# Reading a minibinder interface, swap by swap

The binder covers a largely helical surface of a GreA-family transcription elongation factor from Oxalobacteraceae. Charged side chains flank a nonpolar patch there, and a loop runs alongside. The binder, a 76-residue miniprotein, meets this surface with two helices.

Target sequence: MKNERYLTQNDAATLSRIAEHLLRMGEVEINAGEQLIDIISTSIILPVDVQRKGYVTLYSTVSYSPVDTEEVRKLTIVCPQDANPQLALISALTPIGLALIGRKALTTVEVALPSKRVEKLKILDVTPLDSTMGELALS

Starting binder: NIEEIEERIQRYLKYQKRILRKIYRFIRKLEEAEDEEDARFARENIKFLIELFKLLMKNFRKFLKKVREYLEEKLQ

The complexes are computer models, and every binding outcome is predicted from them, not measured. All swaps are in the binder, and each variant is compared with its parent, the best design so far.

## 1. p.Arg8Asn + p.Arg40Glu + p.Leu56Met

Arg8, in the first helix, grazes target Leu23. In the second, Arg40 pairs with target Asp49 and Leu56 rests on target Ile37. Do these swaps damage the interface?

Result: Yes, predicted binding suffers badly. No reliable pose emerges. Glu40 may repel the aspartate that arginine attracted, but any of the swaps could be responsible.

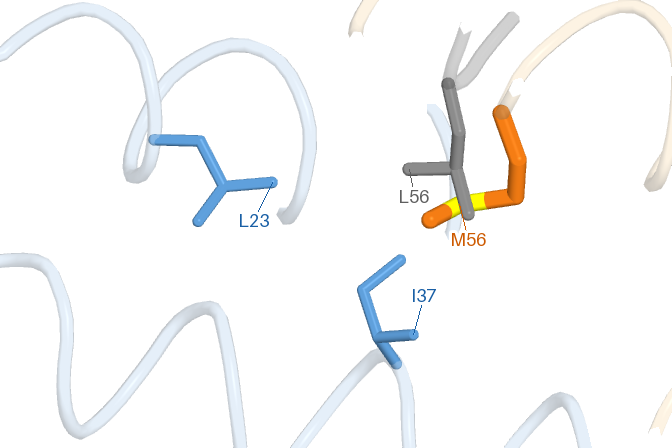
The p.Leu56Met site near target Leu23 and Ile37, with the old side chain gray, the new one orange and target residues blue. These views use one predicted model apiece and draw its polar contacts as dashes; the description keeps to bonds found in a majority of the models.

## 2. p.Tyr15His + p.Phe48Thr + p.Asn59Lys

Tyr15 lies against target Glu34, Ile37 and Asp38. On the second helix, Phe48 covers target Ala12, Ile40 and Ile45, and Asn59 meets target Leu23. Gain, loss or wash?

Result: A large predicted loss, with no dependable placement of the binder. Shrinking Phe48 plausibly uncovers the nonpolar patch, though that swap is not tested alone.

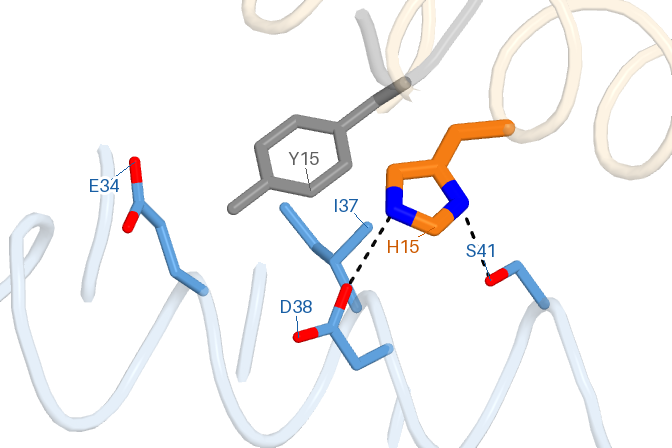
The p.Tyr15His site with target Glu34, Ile37, Asp38 and Ser41.

## 3. p.Glu44Thr

Glu44, in the second helix, hydrogen-bonds to target Gln9. Does threonine here hurt binding?

Result: No, the model says it helps, and this variant becomes the parent. Thr44 nestles against target Gln9, Ile45 and Pro47, while binder Phe41 reaches target Leu46. An uncharged side chain probably suits this nonpolar loop better than a carboxylate, which is costly to shield from water.

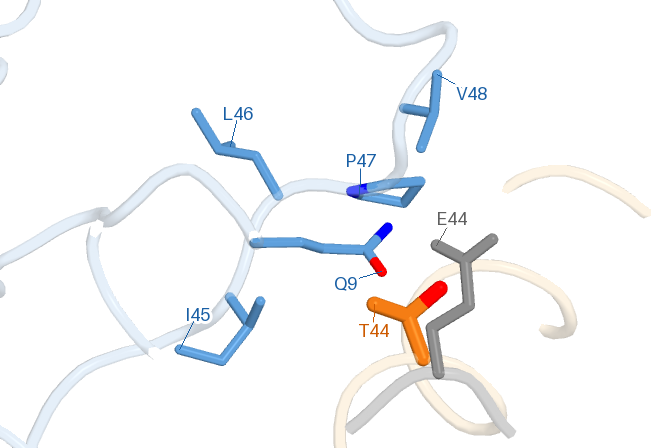
The p.Glu44Thr site with target Gln9, Ile45 and Pro47.

## 4. p.Phe60Ile

Phe60, in the second helix, has no lasting contact with the target. What is this swap's effect?

Result: Positive, as predicted, so Ile60 is carried forward. It makes no lasting contact either, but the first helix changes partners: Arg8 engages target Asn31 and Glu34, and Tyr12 hydrogen-bonds to that glutamate, while some packing against target Glu34 and Leu46 is lost. The effect seems indirect, perhaps through how the binder's helices settle together.

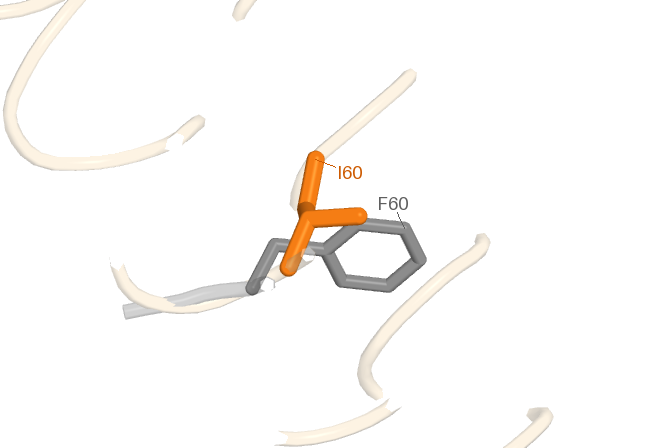
The p.Phe60Ile site, with the old binder laid onto the new pose and no target residue close enough to draw.

## 5. p.Arg8Lys + p.Leu13Lys + p.Asn59Gln

Arg8 now touches target Ile30, hydrogen-bonds to Asn31 and forms a salt bridge with Glu34. Binder Leu13 is off the interface, and Asn59 meets target Leu23. Would this variant bind more weakly or more strongly?

Result: More weakly, the model suggests. Lys8 only brushes target Glu27, Lys13 finds no partner, and Gln59 adds a hydrogen bond to the backbone of target Leu23. Losing arginine's network may outweigh that bond, although the swaps cannot be separated.

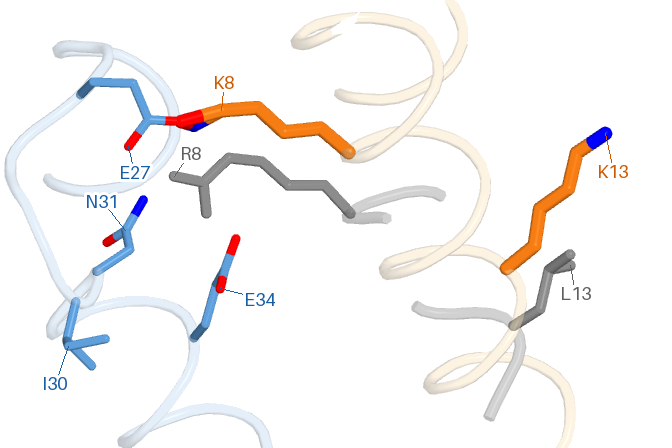
The p.Arg8Lys and p.Leu13Lys sites with target Glu27, Ile30, Asn31 and Glu34.

## 6. p.Ile19Tyr

Ile19, in the first helix, sits against target Ser41. Gain, loss or no change?

Result: A large computed loss, leaving no trustworthy pose. A long, rigid ring probably cannot fit where isoleucine does, and may push the chains apart or disturb the binder's fold.

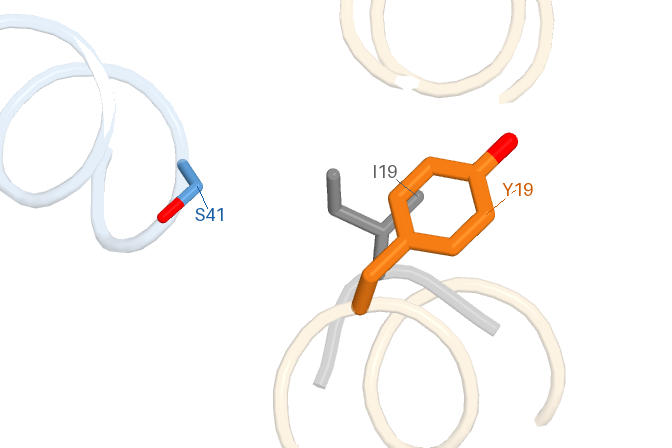
The p.Ile19Tyr site beside target Ser41.

## 7. p.Tyr15Lys + p.Asn59Ala + p.Phe63Leu

Tyr15 hydrogen-bonds to the backbone of target Glu34 and leans on Ile37 and Asp38. Binder Asn59 and Phe63 touch target Leu23 and Ile30, respectively. Is the interface harmed?

Result: No, binding is expected to benefit, and all three swaps enter the parent. Lys15 lies along target Glu34 and forms a salt bridge with Asp38. Ala59 keeps only a faint contact and Leu63 none that lasts. Binder Arg8 trades target Asn31 and Glu34 for the Leu23 backbone, and Phe41 adds target Leu46 and Val50. A positive charge suits the acidic patch, but the credit belongs to the set.

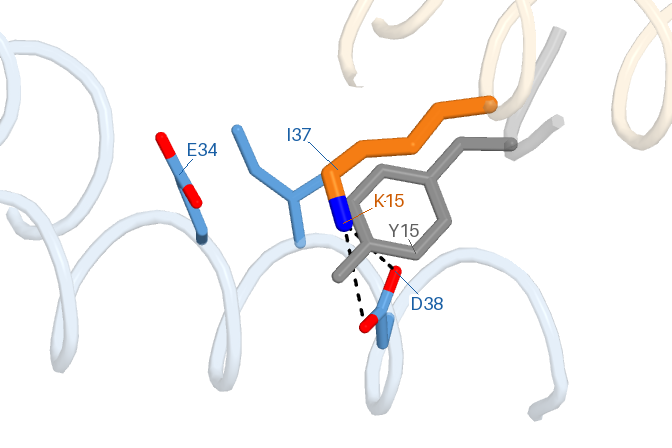
The p.Tyr15Lys site with target Glu34, Ile37 and Asp38.

## 8. p.Phe41Leu

Phe41, in the second helix, spreads over the target loop at Ile44, Leu46, Pro47 and Val50. Is leucine a gain, a loss or a wash?

Result: A predicted wash, so the parent stands. Leu41 retains target Ile44 and Pro47, suggesting that the ring's extra reach adds little.

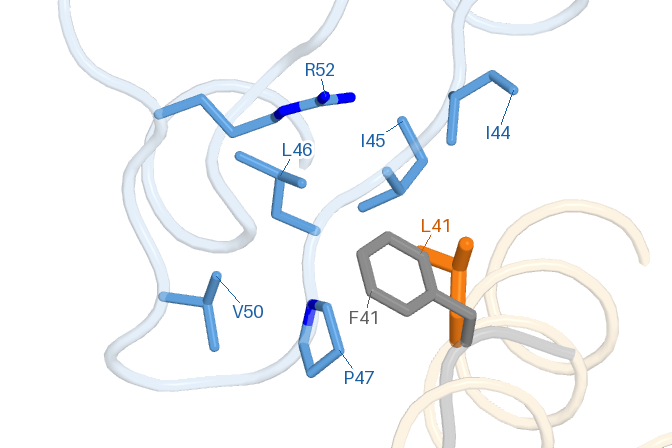
The p.Phe41Leu site with target Ile44, Leu46, Pro47 and Val50.

## 9. p.Phe41Ile

The same loop-covering phenylalanine now becomes a side chain that branches near the backbone. Does that hurt?

Result: No, modelled binding is essentially unchanged, and Phe41 stays. Ile41 touches target Pro47 and Val50, and binder Glu37 gains a salt bridge with target Arg52. Contacts with target Gln9 and Ser16 are lost elsewhere, so the changes may cancel.

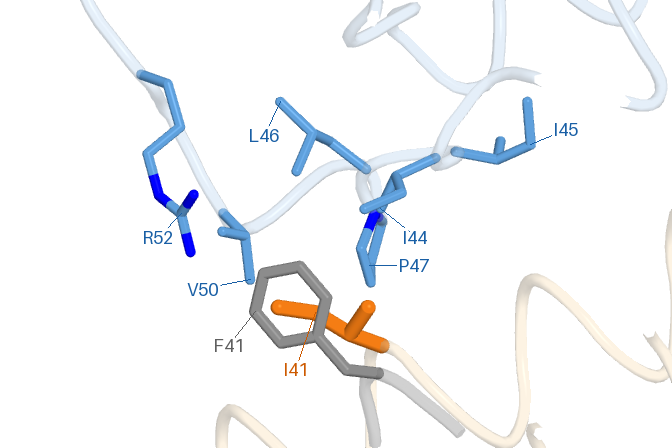
The p.Phe41Ile site with target Pro47, Val50 and Arg52.

## 10. p.Phe48Trp

In this parent, Phe48 lies against target Gln9, Ala12, Ala13 and Ile45. What is the effect of a larger ring?

Result: Neutral in the prediction, and the swap is not kept. Trp48 preserves those contacts and hydrogen-bonds to target Gln9. The small alanines apparently leave room, but a bond that competes with water may earn little.

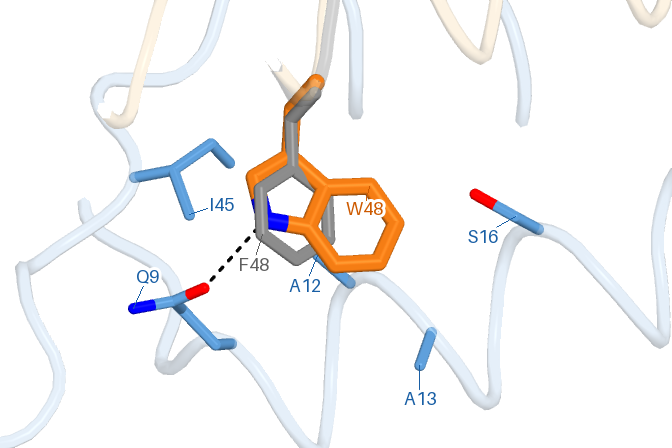
The p.Phe48Trp site with target Gln9, Ala12, Ala13 and Ile45.

## 11. p.Arg18His

Arg18, in the first helix, forms a salt bridge with target Asp38. Would histidine bind more weakly or more strongly?

Result: Probably neither; the predictions are roughly equal, and Arg18 remains. His18 loses steady contact with the target. The bridge may be dispensable because binder Lys15 pairs with the same aspartate.

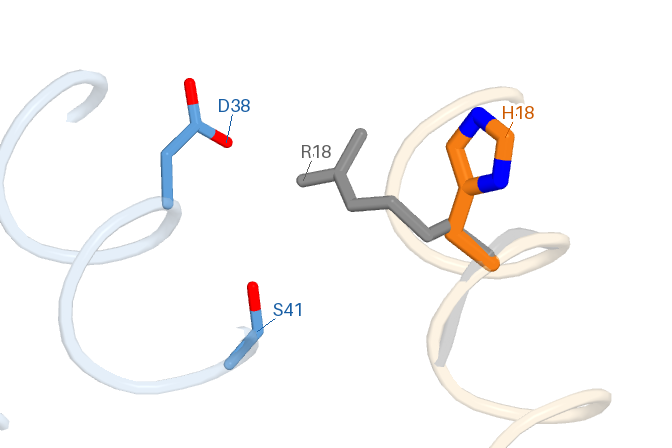
The p.Arg18His site with target Asp38 and Ser41.

## 12. p.Leu55Ile

Leu55, in the second helix, rests against target Ser16 and Glu20. Gain, loss or no change?

Result: No predicted change, so Leu55 stays. Ile55 touches the same residues, although binder Arg8 and Phe41 shed some contacts. Similar nonpolar bulk seems sufficient here.

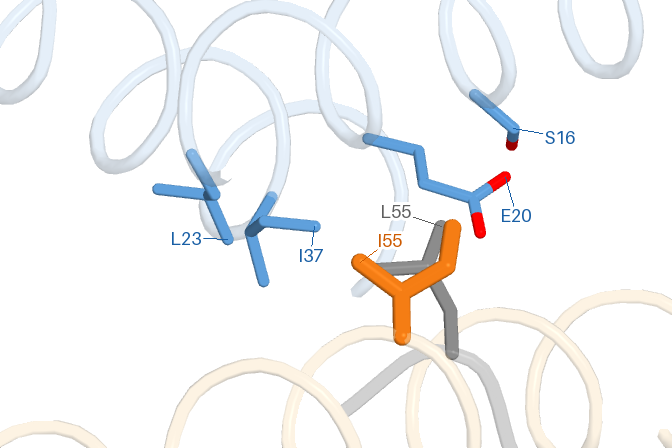
The p.Leu55Ile site with target Ser16 and Glu20.

## 13. p.Leu49Ser

Leu49, in the second helix, only skims target Ser41. Does a small polar replacement damage the interface?

Result: No, binding likely holds in the model, and the parent is retained. Ser49 has no persistent target contact, but there was probably little to lose.

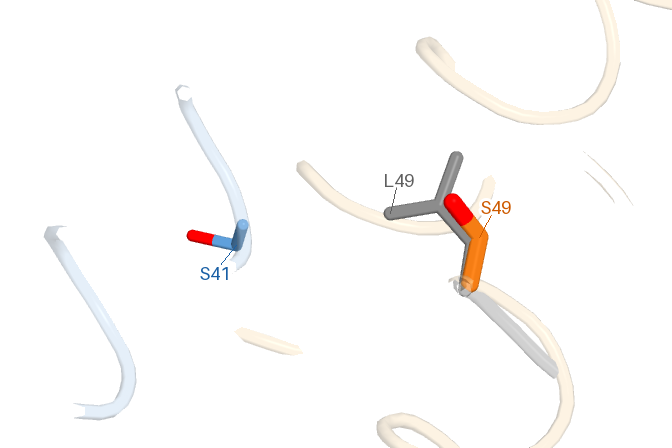
The p.Leu49Ser site near target Ser41.

## 14. p.Phe41Thr

Phe41, which spans target Ile44, Leu46, Pro47 and Val50, gives way to a small, partly polar residue. Gain, loss or wash?

Result: A computed wash, leaving the parent in place. Thr41 touches only target Pro47, the contact shared by every residue tried here. Broad coverage of the loop appears optional.

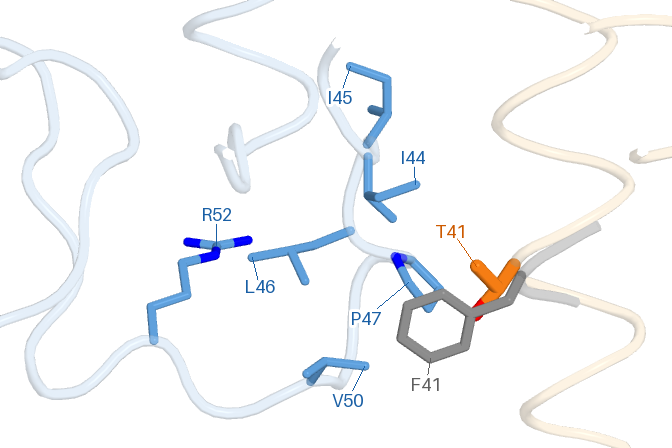
The p.Phe41Thr site with target Ile44, Leu46, Pro47 and Val50.

## 15. p.Lys62Glu

Lys62, in the second helix, sits near the like charge of target Arg24. Does reversing its charge hurt binding?

Result: No, predicted binding is about the same, and Lys62 is kept. Glu62 forms a salt bridge with target Arg24, but binder Lys58 now lies near that arginine. The repulsion may simply have moved, or water may screen these charges.

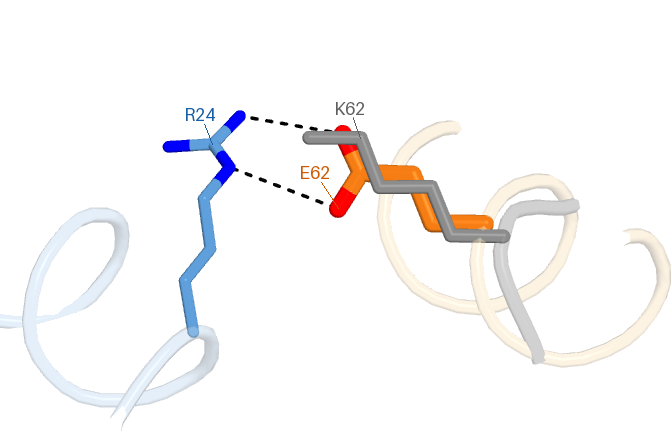
The p.Lys62Glu site beside target Arg24.

## 16. p.Arg8Tyr + p.Lys15Ile + p.Lys58Pro

Arg8 hydrogen-bonds to the backbone of target Leu23 and touches Ile30. Binder Lys15 pairs with target Asp38, and binder Lys58 with target Glu20. What is the effect?

Result: Negative, by a wide predicted margin. Tyr8 just grazes target Ile30, Ile15 touches target Glu34 without a salt bridge, and Pro58 loses contact. Binder Tyr12 also drops its hydrogen bond. Proline may distort the second helix, compounding the lost polar contacts, but individual blame is uncertain.

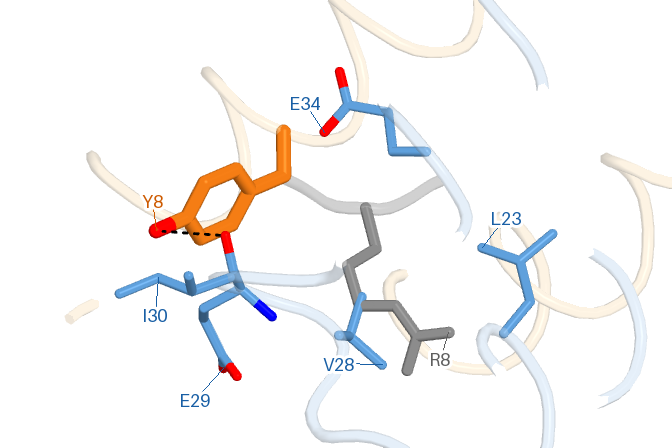
The p.Arg8Tyr site with target Leu23, Ile30 and Glu34.

## 17. p.Arg40Asn + p.Leu49Glu + p.Leu52Glu

Along the second helix, Arg40 touches target Pro47, Leu49 skims target Ser41, and Leu52 rests on target Ile40 and Ser41. Weaker or stronger?

Result: Most likely neither, by the model, so the parent continues. Asn40 loses contact, Glu49 lies against target Ser41, and Glu52 hydrogen-bonds to target Ser16 while still touching Ile40. Glutamate's methylenes may supply packing while its tip finds a polar partner.

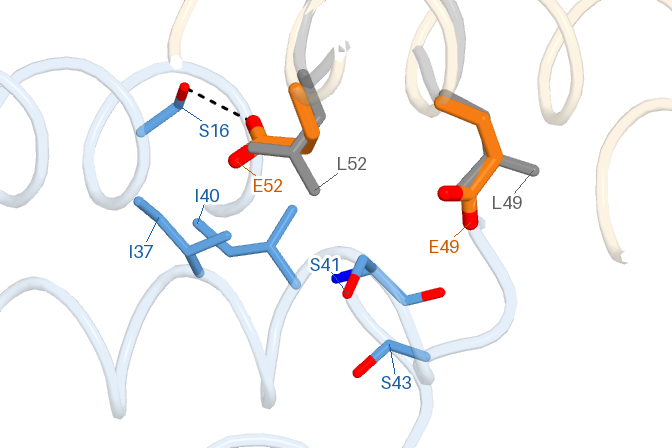
The p.Leu52Glu and p.Leu49Glu sites with target Ser16, Ile40 and Ser41.

## 18. p.Thr44Leu

Thr44 fits against target Gln9, Ile45 and Pro47. Gain, loss or no change?

Result: No change is predicted, and Thr44 stays. Leu44 keeps the same partners, while binder Phe41 lets go of target Leu46 and Val50. Threonine's hydroxyl therefore looks unnecessary; uncharged packing seems to be what counts.

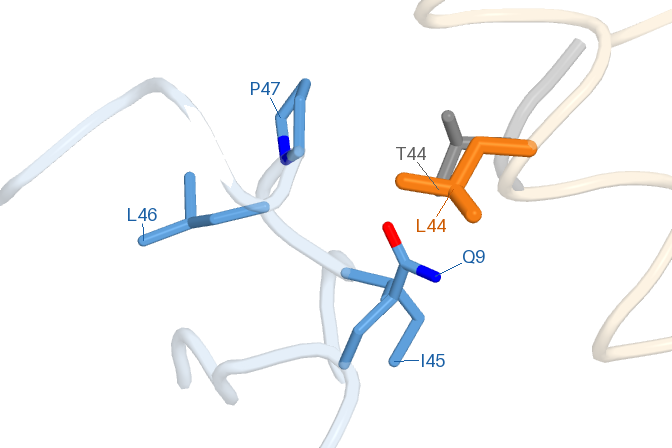
The p.Thr44Leu site with target Gln9, Ile45 and Pro47.

## 19. p.Lys15Leu

Lys15 runs along target Glu34 and pairs with Asp38. Does leucine damage the interface?

Result: Yes, predicted binding suffers, and Lys15 is retained. Leu15 touches target Asp38 but cannot form a salt bridge. This isolated swap suggests that the acidic patch prefers a charged partner to a purely nonpolar one.

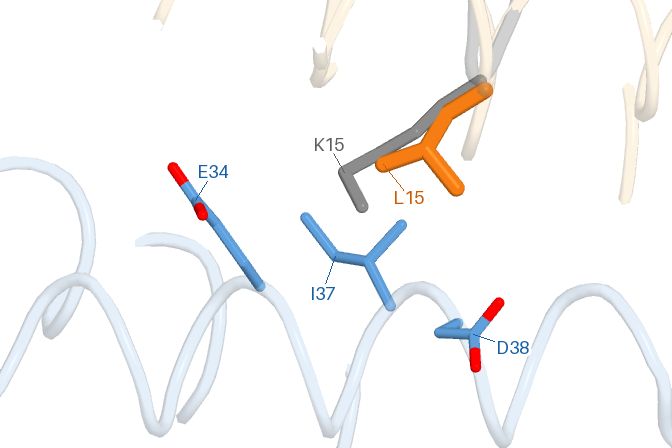
The p.Lys15Leu site with target Glu34, Ile37 and Asp38.

## What this target wants

The best design is variant 7, carrying p.Tyr15Lys + p.Glu44Thr + p.Asn59Ala + p.Phe60Ile + p.Phe63Leu. Its interface is confidently modelled, and its predicted binding is far better than that of the starting binder.

Final binder: NIEEIEERIQRYLKKQKRILRKIYRFIRKLEEAEDEEDARFARTNIKFLIELFKLLMKAIRKLLKKVREYLEEKLQ

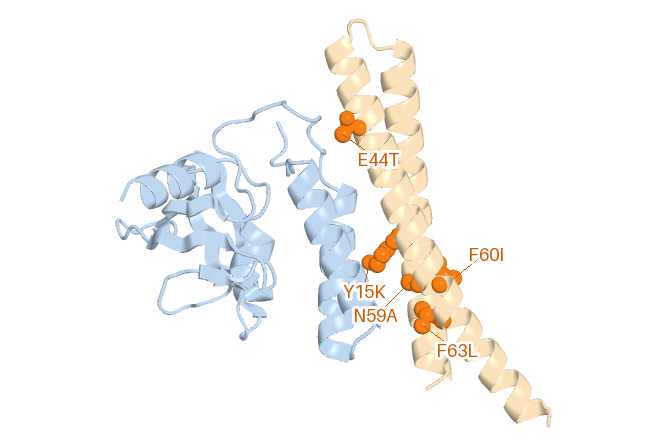
The whole final complex, with the target pale blue, the binder pale orange and side chains that differ from the start as orange spheres.

On the binder's first helix, the predictions favor positive and hydrogen-bonding side chains facing target Glu34 and Asp38, especially Lys15, accompanied by Arg11 and Tyr12. They favor isoleucine over tyrosine at 19, against target Ser41. Arg8 seems worth keeping, though it is only ever replaced alongside other residues.

On the second helix, they favor an uncharged residue at 44 against the target loop, an aromatic ring at 48 over target Ala12, Ala13 and Ile45, and nonpolar bulk at 55. Isoleucine is preferred to phenylalanine at 60, away from the interface. Binder Lys22 and Asn45 hydrogen-bond to the target backbone, but their importance is untested.

Binder positions 18, 41, 49 and 62 tolerate the swaps tried, and an added hydrogen bond or salt bridge does not guarantee a predicted gain. The models argue against a bulky ring at 19, glutamate at 44, leucine at 15 and, less certainly, a small residue at 48 or proline within the second helix.